# Antibody Fv variants against a DUF1659 protein

The target is a DUF1659 domain-containing protein from Candidatus Epulonipiscium sp.

Target sequence: MALVTNVTGTKLNLKFQDGDKSISKTYGNIKADATDQNIYDVAKNIASLSEKAVESVKKIVETELAEV

Starting heavy (HC) and light (LC) chains, each numbered sequentially: VH: EVQLVESGGGLVQPGGSLRLSCAASGFSISSYNMHWVRQAPGKGLEWVGWIGAGLGFTDYADSVKGRFTISADTSKNTAYLQMNSLRAEDTAVYYCARGFKKNAYWGQGTLVTVSS VL: DIQMTQSPSSLSASVGDRVTITCRASQDISKLLAWYQQKPGKAPKLLIYSADSLKSGVPSRFSGSGSGTDFTLTISSLQPEDFATYYCQQGYSYPFTFGQGTKVEIK

The two are predicted to dock like this:
């Protein structure tokens, strides 16, 4: 038997700098076939409407391990 | 105390170049989106572009895209507007601003005159 | 681009008068609307953000209202230092755009 990996979710995380600390926001409903460039463009659009600068952009991929 | 001080304005011929500086104090420019806004003599306000200094996100108004570049040097706590291929219609007072909401602050502006 | 139209273009009023300036957006911008005051030779100063939130340090005689496309700036009792031009600005989508301005003159 072999393990397989199934993507079950993709999320976008933005970290905003707020003085000496950071504030994180996570956005769901990212399509499984979205390219990294598509996701980064969404992050740029979100960042553009904020006063606070974004210090990092992360893609979060959730996967399920299963035996076949 | 939050301050923004623009500098580098002056008289330049059409087709010339000029770099404006926006020196910040009282906050780190890495924490806020920074904007450039201009006002032609006797006219209203026109947004020019923005920078998020952390990741270097930028965008520009169509009227300046391809000619103007916004950058930042976080070690000097300063944002820059590089203006190339200047035209008479670029004549304006140029302001830098921190945000547009509760944390908004504007500099005093620096005059750029594009004339033969 | 979202067009912002202010009314009136100018007005004259006496100290103590109630002054109302309106701003209309060409599309729904929710409450993402700011009001600025600009005096001759000075940078714009933020008065109101998010349509109705008063910026810290701004006198309470200034107020804002509206949502969607129609917005109002009110000065409840005009003071001599309120001689200025007032601009609305949408922060809903790029390019951020400003109204053409309303010049308020004190009689």
């Amino acid at each position: 038997m072999a393990l397989v990996t199934n993507v079950t979710g993709t999320k976008l995380n933005l970290k905003f700098q707020d003085g000496d600390k950071s504030i994180s926001k996570t956005y769901g409903n990212i399509k499984a076939d979205a390219t990294d460039q598509n996701i980064y463009d969404v992050a740029k659009n979100i960042a553009s409407l904020s006063e606070k600068a974004v210090e990092s952009v992360k893609k979060i991929v959730e996967t399920e391990l299963a035996e076949v | 105390e939050v301050q923004l001080v623009e500098s580098g304005g002056g008289l330049v011929q059409p087709g010339g170049s000029l770099r404006l500086s926006c020196a910040a104090s009282g906050f780190s420019i890495s924490s806020y989106n920074m904007h450039w806004v201009r006002q032609a003599p006797g006219k209203g306000l026109e947004w020019v572009g923005w920078i998020g200094a952390g990741l270097g996100f930028t965008d520009y108004a169509d009227s300046v895209k391809g000619r103007f570049t916004i950058s930042a040097d976080t070690s000097k706590n300063t944002a820059y507007l590089q203006m190339n291929s200047l035209r008479a219609e670029d004549t304006a007072v140029y302001y830098c601003a921190r945000g547009f909401k509760k944390n908004a602050y504007w500099g005093q502006g620096t005059l750029v005159t594009v004339s033969s | 681009d979202i067009q912002m139209t202010q009314s009136p273009s100018s007005l004259s009023a006496s100290v103590g008068d109630r002054v109302t300036i309106t701003c209309r957006a060409s599309q729904d911008i929710s409450k993402l609307l700011a009001w600025y005051q600009q005096k001759p030779g000075k940078a714009p100063k933020l008065l109101i953000y998010s349509a109705d939130s008063l910026k810290s340090g701004v006198p309470s005689r200034f107020s804002g209202s509206g949502s969607g496309t129609d917005f109002t700036l009110t000065i409840s009792s005009l003071q001599p230092e309120d001689f200025a031009t007032y601009y609305c600005q949408q922060g809903y989508s790029y390019p951020f755009t400003f109204g053409q301005g309303t010049k308020v003159e004190i009689k």

All structures are computed, and every statement about binding is a prediction from a modeled interface, not a measurement.

## Variant 1: HC p.Gly54Thr, LC p.Tyr92His/p.Phe96Tyr

HC Gly54 in CDR-H2 grazes target Val54. In CDR-L3, LC Tyr92 brushes target Leu49 and LC Phe96 rests against it. The changes are predicted to weaken binding, so the starting design remains the incumbent. HC Thr54 reaches target Glu55, but LC Tyr96 loses its packing on target Leu49, which may outweigh that gain.

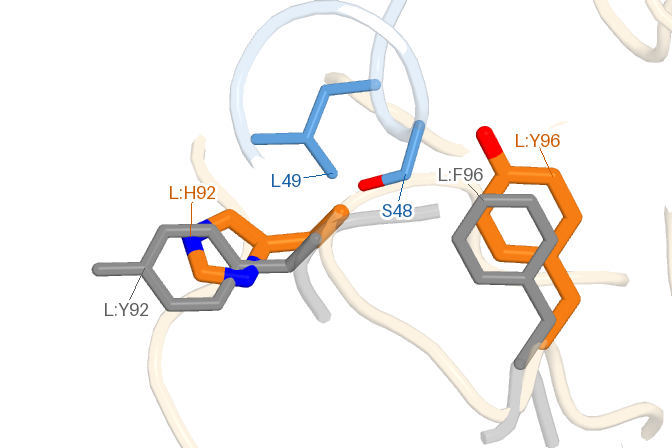
LC p.Tyr92His/p.Phe96Tyr beside target Ser48 and Leu49, with old side chains gray, new ones orange and target residues blue. These views use one predicted model apiece and draw its polar contacts as dashes; some don't hold up in repeat predictions, and the text doesn't count them.

## Variant 2: HC p.Tyr32Arg/p.Asn33Trp/p.Phe100Leu

In CDR-H1, HC Tyr32 hydrogen-bonds to target Lys52, and HC Asn33 to the target backbone at Ala47, Ser50 and Glu51. The HC Phe100 backbone in CDR-H3 bonds to target Glu51. The predicted effect is strongly negative, with no reliable pose. Tryptophan may crowd the asparagine's site, and arginine may repel target Lys52.

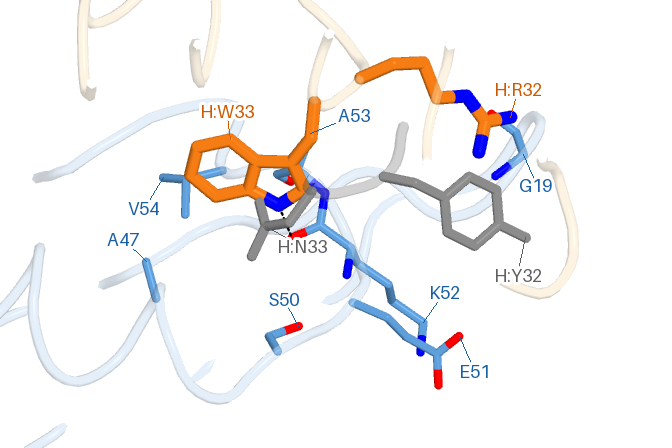
HC p.Tyr32Arg/p.Asn33Trp near target Ala47, Ser50, Glu51 and Lys52.

## Variant 3: HC p.Asn33Pro/p.Trp50Tyr/p.Lys102His

HC Asn33 holds the target backbone, HC Trp50 covers target helix residues Ala47 and Ser48, and HC Lys102 skims target Glu51. Replacing them is predicted to weaken binding greatly. The pose is uncertain, but proline lacks both a side-chain amide and a backbone NH, a plausible liability.

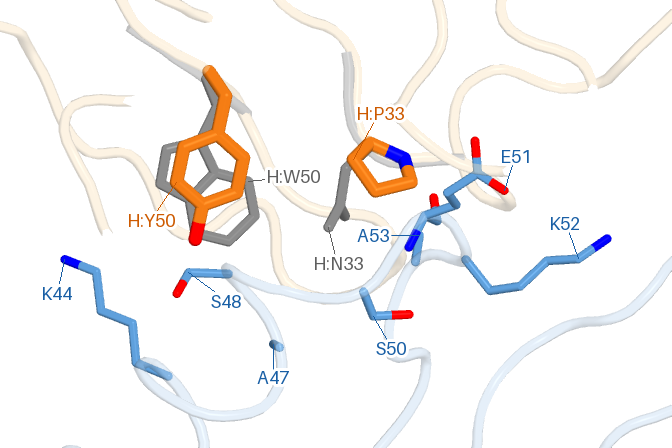
HC p.Asn33Pro/p.Trp50Tyr overlaid on the incumbent's pose, with target Ala47, Ser48 and Glu51.

## Variant 4: HC p.Asn33Asp, LC p.Ser93His

HC Asn33 bonds to the target backbone, while LC Ser93 only grazes target Leu49. A large negative effect is predicted, and no dependable complex emerges. Aspartate keeps asparagine's size but cannot donate side-chain hydrogen bonds to carbonyls, making it the likelier cause.

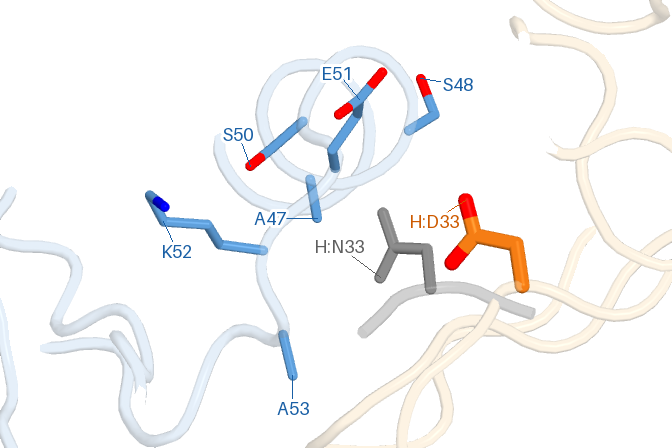
HC p.Asn33Asp beside target Ala47, Ser50 and Glu51.

## Variant 5: HC p.Phe57Trp/p.Asn103His

HC Phe57 in CDR-H2 lies on target helix residues Tyr40, Lys44 and Ala47. HC Asn103 bonds to target Glu51 through backbone and side chain. The pair is predicted to strengthen binding, and this variant becomes the incumbent.

HC Trp57 keeps the old contacts, hydrogen-bonds to target Tyr40 and extends to target Ala43, Val54 and Val57. HC His103 retains the bonds to target Glu51, joined by the backbones of HC Lys102 and Ala104. The larger indole probably fills the space between helix and strand better, though either change could drive the gain.

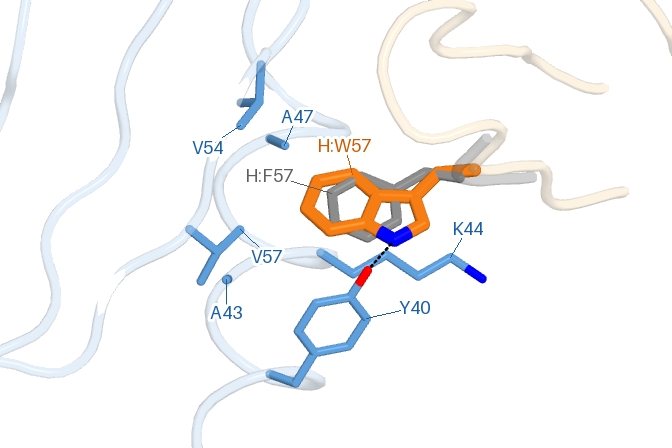
HC p.Phe57Trp among target Tyr40, Ala43, Lys44, Ala47, Val54 and Val57.

## Variant 6: HC p.Trp57Tyr, LC p.Gly91Lys

HC Trp57 spans the target's helix and strand, and LC Gly91 hardly meets target Leu49. Binding is predicted to weaken sharply. HC Tyr57 loses target Ala43, Val54 and the hydrogen bond to Tyr40, while LC Lys91 gains nothing. Despite new HC Leu55 contacts with target Val54, reduced ring coverage and lost bonds to target Glu51 and Ser48 likely dominate.

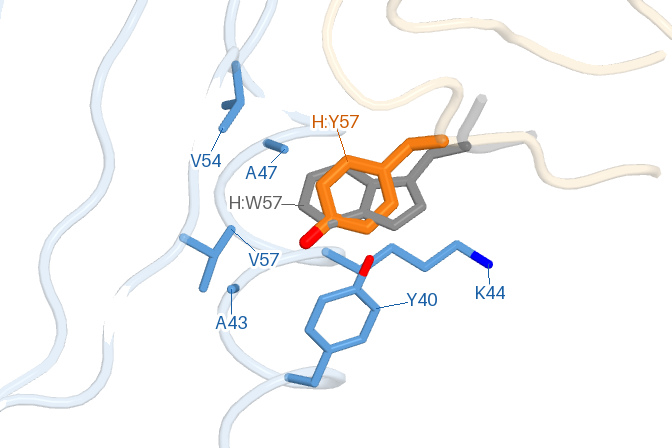
HC p.Trp57Tyr facing target Tyr40, Ala43 and Val54.

## Variant 7: HC p.Leu55Tyr/p.Lys102Ala

HC Leu55 leans on target strand residue Glu55, and the HC Lys102 backbone bonds to target Glu51. The predicted effect is heavily negative, leaving the placement unresolved. Tyrosine may be too bulky here, or alanine may alter CDR-H3's shape.

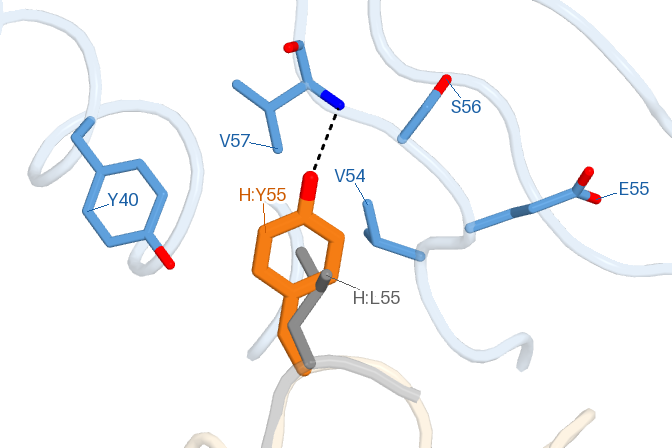
HC p.Leu55Tyr near target Val54, Glu55 and Ser56.

## Variant 8: HC p.Ser30Gln/p.Tyr32Glu/p.Asn33Arg

HC Ser30 brushes target Gln17 and Ala53, HC Tyr32 lies against target Lys52, and HC Asn33 holds the adjacent target backbone. These CDR-H1 changes are predicted to weaken binding severely. No trustworthy pose results, perhaps because arginine is too long to reproduce asparagine's bonds.

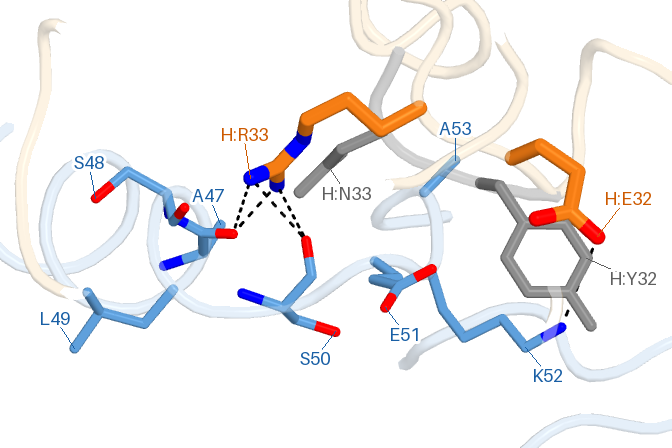
HC p.Tyr32Glu/p.Asn33Arg along target Ala47 to Ala53.

## Variant 9: HC p.Asn33Gly/p.Gly99Ser, LC p.Tyr92Trp

Unlike the hydrogen-bonded HC Asn33, HC Gly99 and LC Tyr92 merely skim the target, at Glu51 and Leu49 respectively. The prediction is strongly negative, and the new contacts cannot be read. Glycine removes the amide altogether, suggesting that avoiding bulk is not enough.

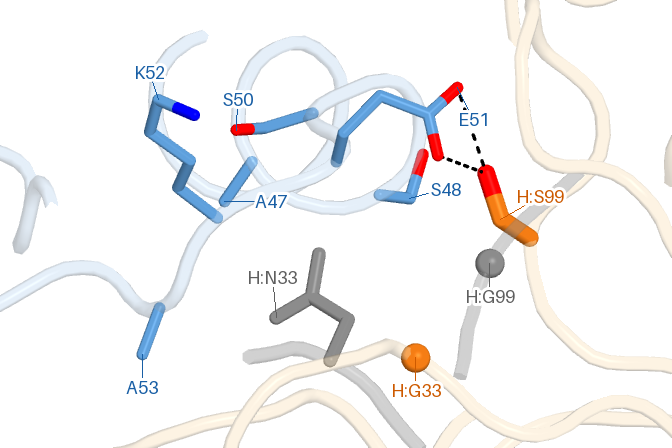
HC p.Asn33Gly/p.Gly99Ser near target Ala47, Ser50 and Glu51.

## Variant 10: HC p.Phe100Leu/p.His103Met, LC p.Tyr94Ile

HC Phe100 and His103 bond to target Glu51. LC Tyr94 sits against target Ser48 and bonds to its backbone. The predicted effect is positive, and all three changes enter the incumbent.

HC Leu100 loses its bond, HC Met103 gives up a side-chain bond but reaches target Lys52, and LC Ile94 keeps only the packing. HC Asp59 forms a salt bridge with target Lys44, which, with the added packing, may offset the lost hydrogen bonds.

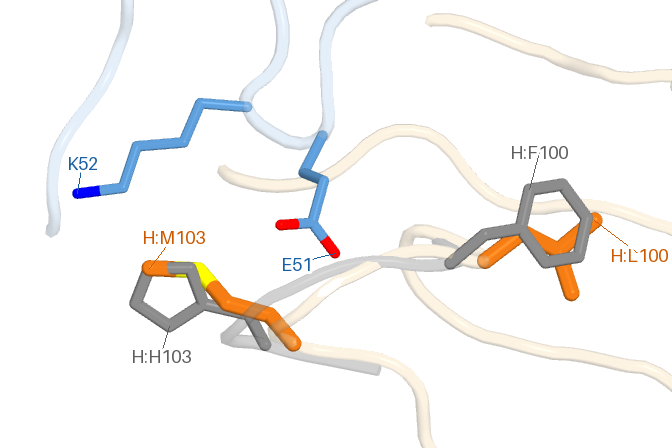
HC p.Phe100Leu/p.His103Met beside target Glu51 and Lys52.

## Variant 11: HC p.Asn33Met/p.Leu55Phe, LC p.Tyr92Arg

HC Asn33 bonds to the target backbone, HC Leu55 contacts target Val54 and Glu55, and LC Tyr92 grazes target Leu49. This combination is predicted to weaken binding greatly and yields no settled pose. Methionine's inability to replace the amide's bonds is one likely cause, and crowding by phenylalanine may contribute.

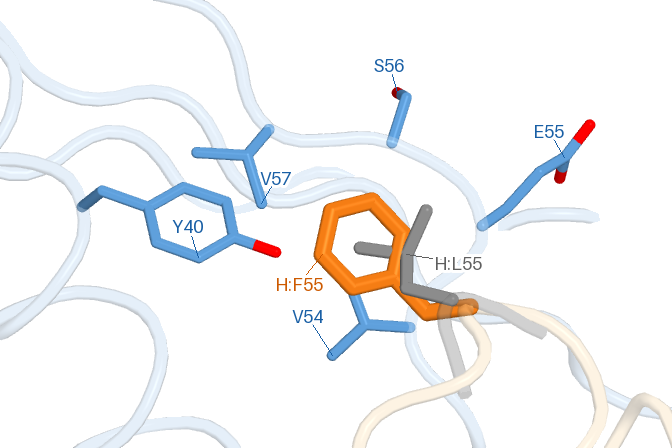
HC p.Leu55Phe near target Val54, Glu55 and Ser56.

## Variant 12: HC p.Gly99Ser, LC p.Phe96Tyr

HC Gly99 lightly touches target Glu51, and LC Phe96 rests on target Leu49. Predicted binding is essentially unchanged, so the incumbent stays. The new hydroxyls bond to target Glu51 and the target Ser48 backbone respectively, perhaps only repaying the cost of shedding water.

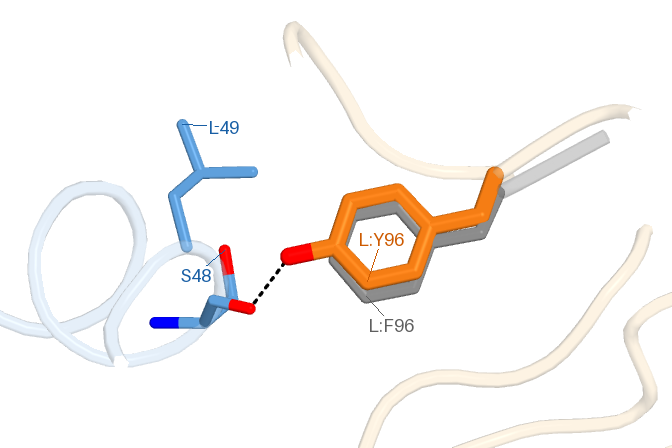
LC p.Phe96Tyr beside target Ser48 and Leu49.

## Variant 13: HC p.Trp57Gly/p.Lys102Trp

HC Trp57 covers the patch around target Tyr40, while the HC Lys102 backbone engages target Glu51. The predicted effect is large and negative, without a credible pose. Deleting the indole probably uncovers that patch, and the added tryptophan may disturb CDR-H3.

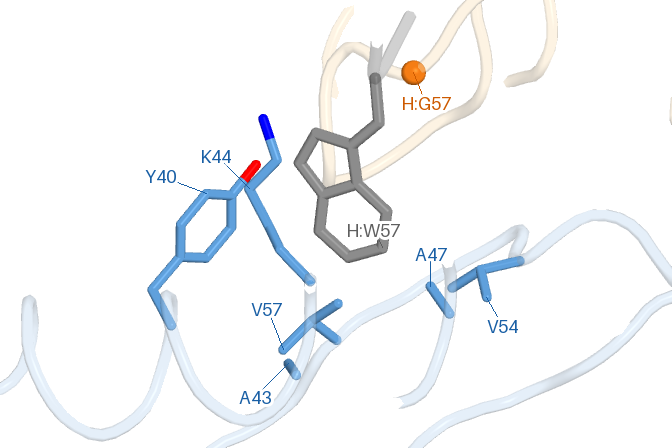
HC p.Trp57Gly opposite target Tyr40, Lys44, Ala47 and Val57.

## Variant 14: HC p.Tyr32Leu/p.Lys102Phe

HC Tyr32 lies along target Lys52, and HC Lys102 offers its backbone to target Glu51. Swapping both is predicted to weaken binding markedly. The complex is too uncertain for contacts to explain why.

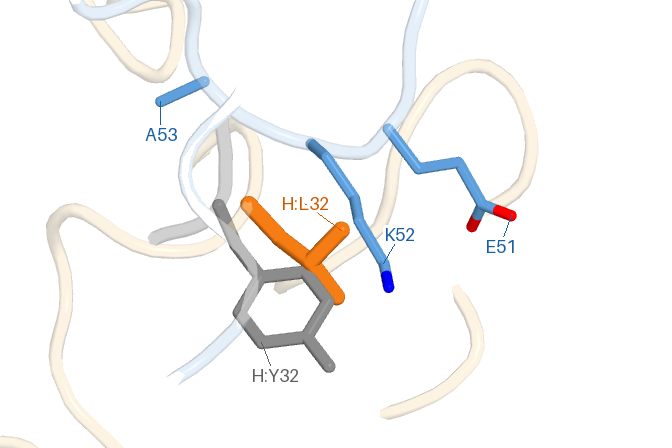
HC p.Tyr32Leu overlaid on the incumbent's pose, with target Glu51, Lys52 and Ala53.

## Variant 15: HC p.Ser30Tyr/p.Ser31Met, LC p.Ser93Ala

HC Ser31 contacts target Gln17 and pairs backbones with target Ala53. HC Ser30 brushes the same residues, and LC Ser93 grazes target Leu49. A negative effect is predicted. Both larger HC side chains meet target Gln17, and methionine reaches target Gly19. However, HC Asn33 loses packing on target Glu51, possibly reflecting a shift in CDR-H1.

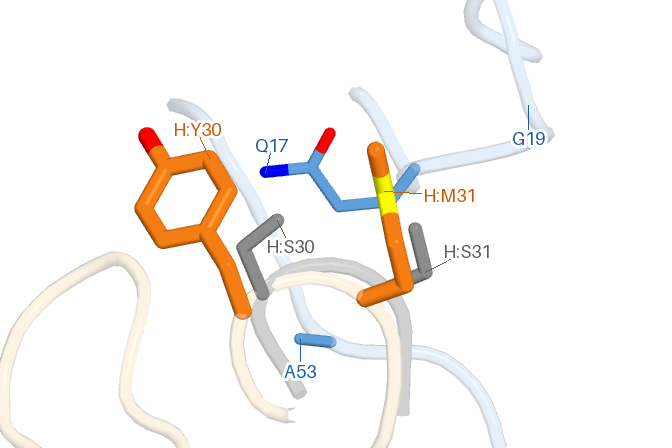
HC p.Ser30Tyr/p.Ser31Met near target Gln17, Gly19 and Ala53.

## Variant 16: HC p.Ser31Lys, LC p.Phe96Ile

HC Ser31 meets target Gln17 and Ala53, and LC Phe96 covers target Leu49. Together the changes are predicted to weaken binding. HC Lys31 adds a bond to the target Gly19 backbone, but LC Ile96 makes no lasting contact and the hold on target Glu51 loosens. Those losses probably outweigh the peripheral gain.

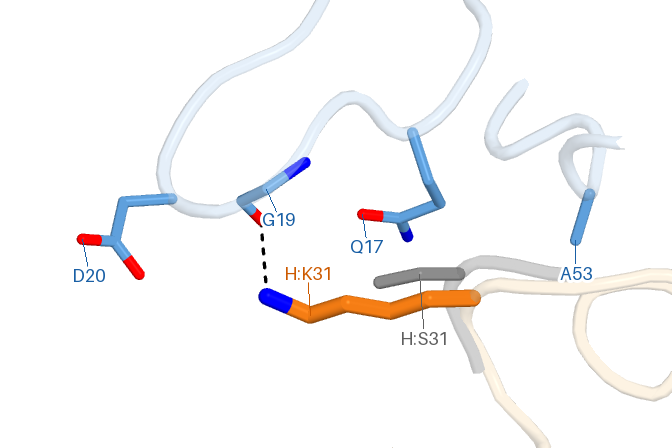
HC p.Ser31Lys beside target Gln17, Gly19, Asp20 and Ala53.

## Variant 17: HC p.Leu100Phe/p.Met103His

HC Leu100 scarcely reaches target Glu51, while HC Met103 lies against target Glu51 and Lys52. These reversions are predicted to strengthen binding and are kept. Hydrogen bonds to target Glu51 return from the HC His103 side chain and the HC Phe100 and Ala104 backbones, likely explaining the gain. This design differs from variant 5 only by LC p.Tyr94Ile, which isolates that change as favorable in the predictions.

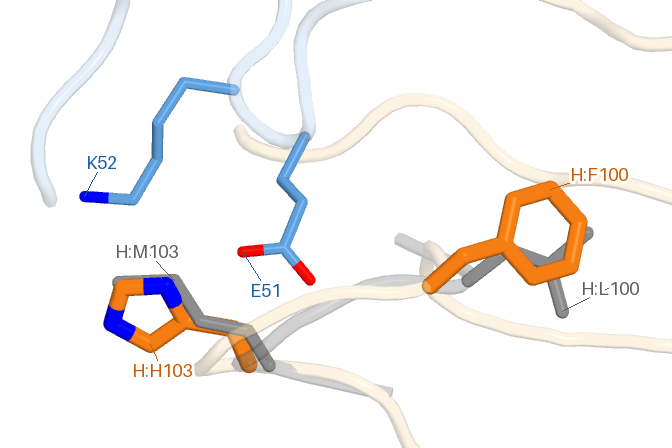
HC p.Leu100Phe/p.Met103His beside target Glu51 and Lys52.

## HC p.Phe57Trp/p.Asn103His with LC p.Tyr94Ile

Variant 17, carrying these net changes, is the best design overall. It is predicted to bind far more strongly than the start, with moderate confidence in the modeled interface.

Final sequence: VH: EVQLVESGGGLVQPGGSLRLSCAASGFSISSYNMHWVRQAPGKGLEWVGWIGAGLGWTDYADSVKGRFTISADTSKNTAYLQMNSLRAEDTAVYYCARGFKKHAYWGQGTLVTVSS VL: DIQMTQSPSSLSASVGDRVTITCRASQDISKLLAWYQQKPGKAPKLLIYSADSLKSGVPSRFSGSGSGTDFTLTISSLQPEDFATYYCQQGYSIPFTFGQGTKVEIK

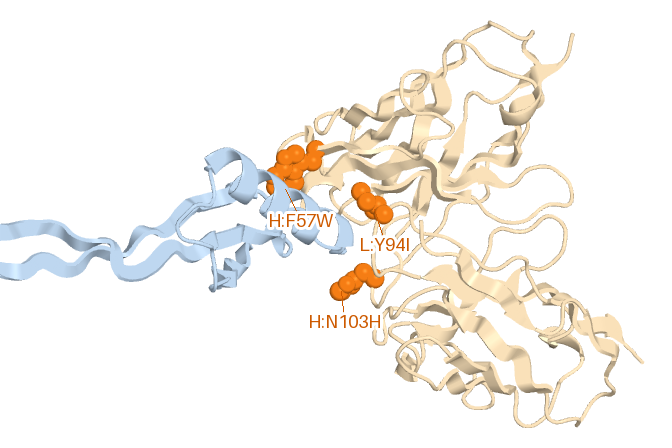
The final complex, with the target pale blue, the binder pale orange and side chains that differ from the start as orange spheres.

## What this target wants from a binder

The predictions favor tryptophan at HC 57, a broad ring with a hydrogen-bond donor that spans the target's helix and strand. They also favor a CDR-H3 whose backbone surrounds target Glu51, with HC Phe100 and His103 preferred as a pair over leucine and methionine. Aliphatic LC Ile94 suits target Ser48 and coincides with the salt bridge from HC Asp59 to target Lys44. An aromatic ring at LC 96 appears to suit target Leu49.

HC 33 appears to need asparagine's small, neutral amide to bond to the target backbone where the helix ends. Every variant replacing it, or HC Tyr32, Leu55 or Lys102, is predicted to bind much more weakly. None of these is changed alone, so their individual importance is uncertain, but the predictions favor leaving them in place. They also argue against shrinking HC Trp57, and show no benefit from variants that enlarge HC 30 or 31 for extra peripheral contacts.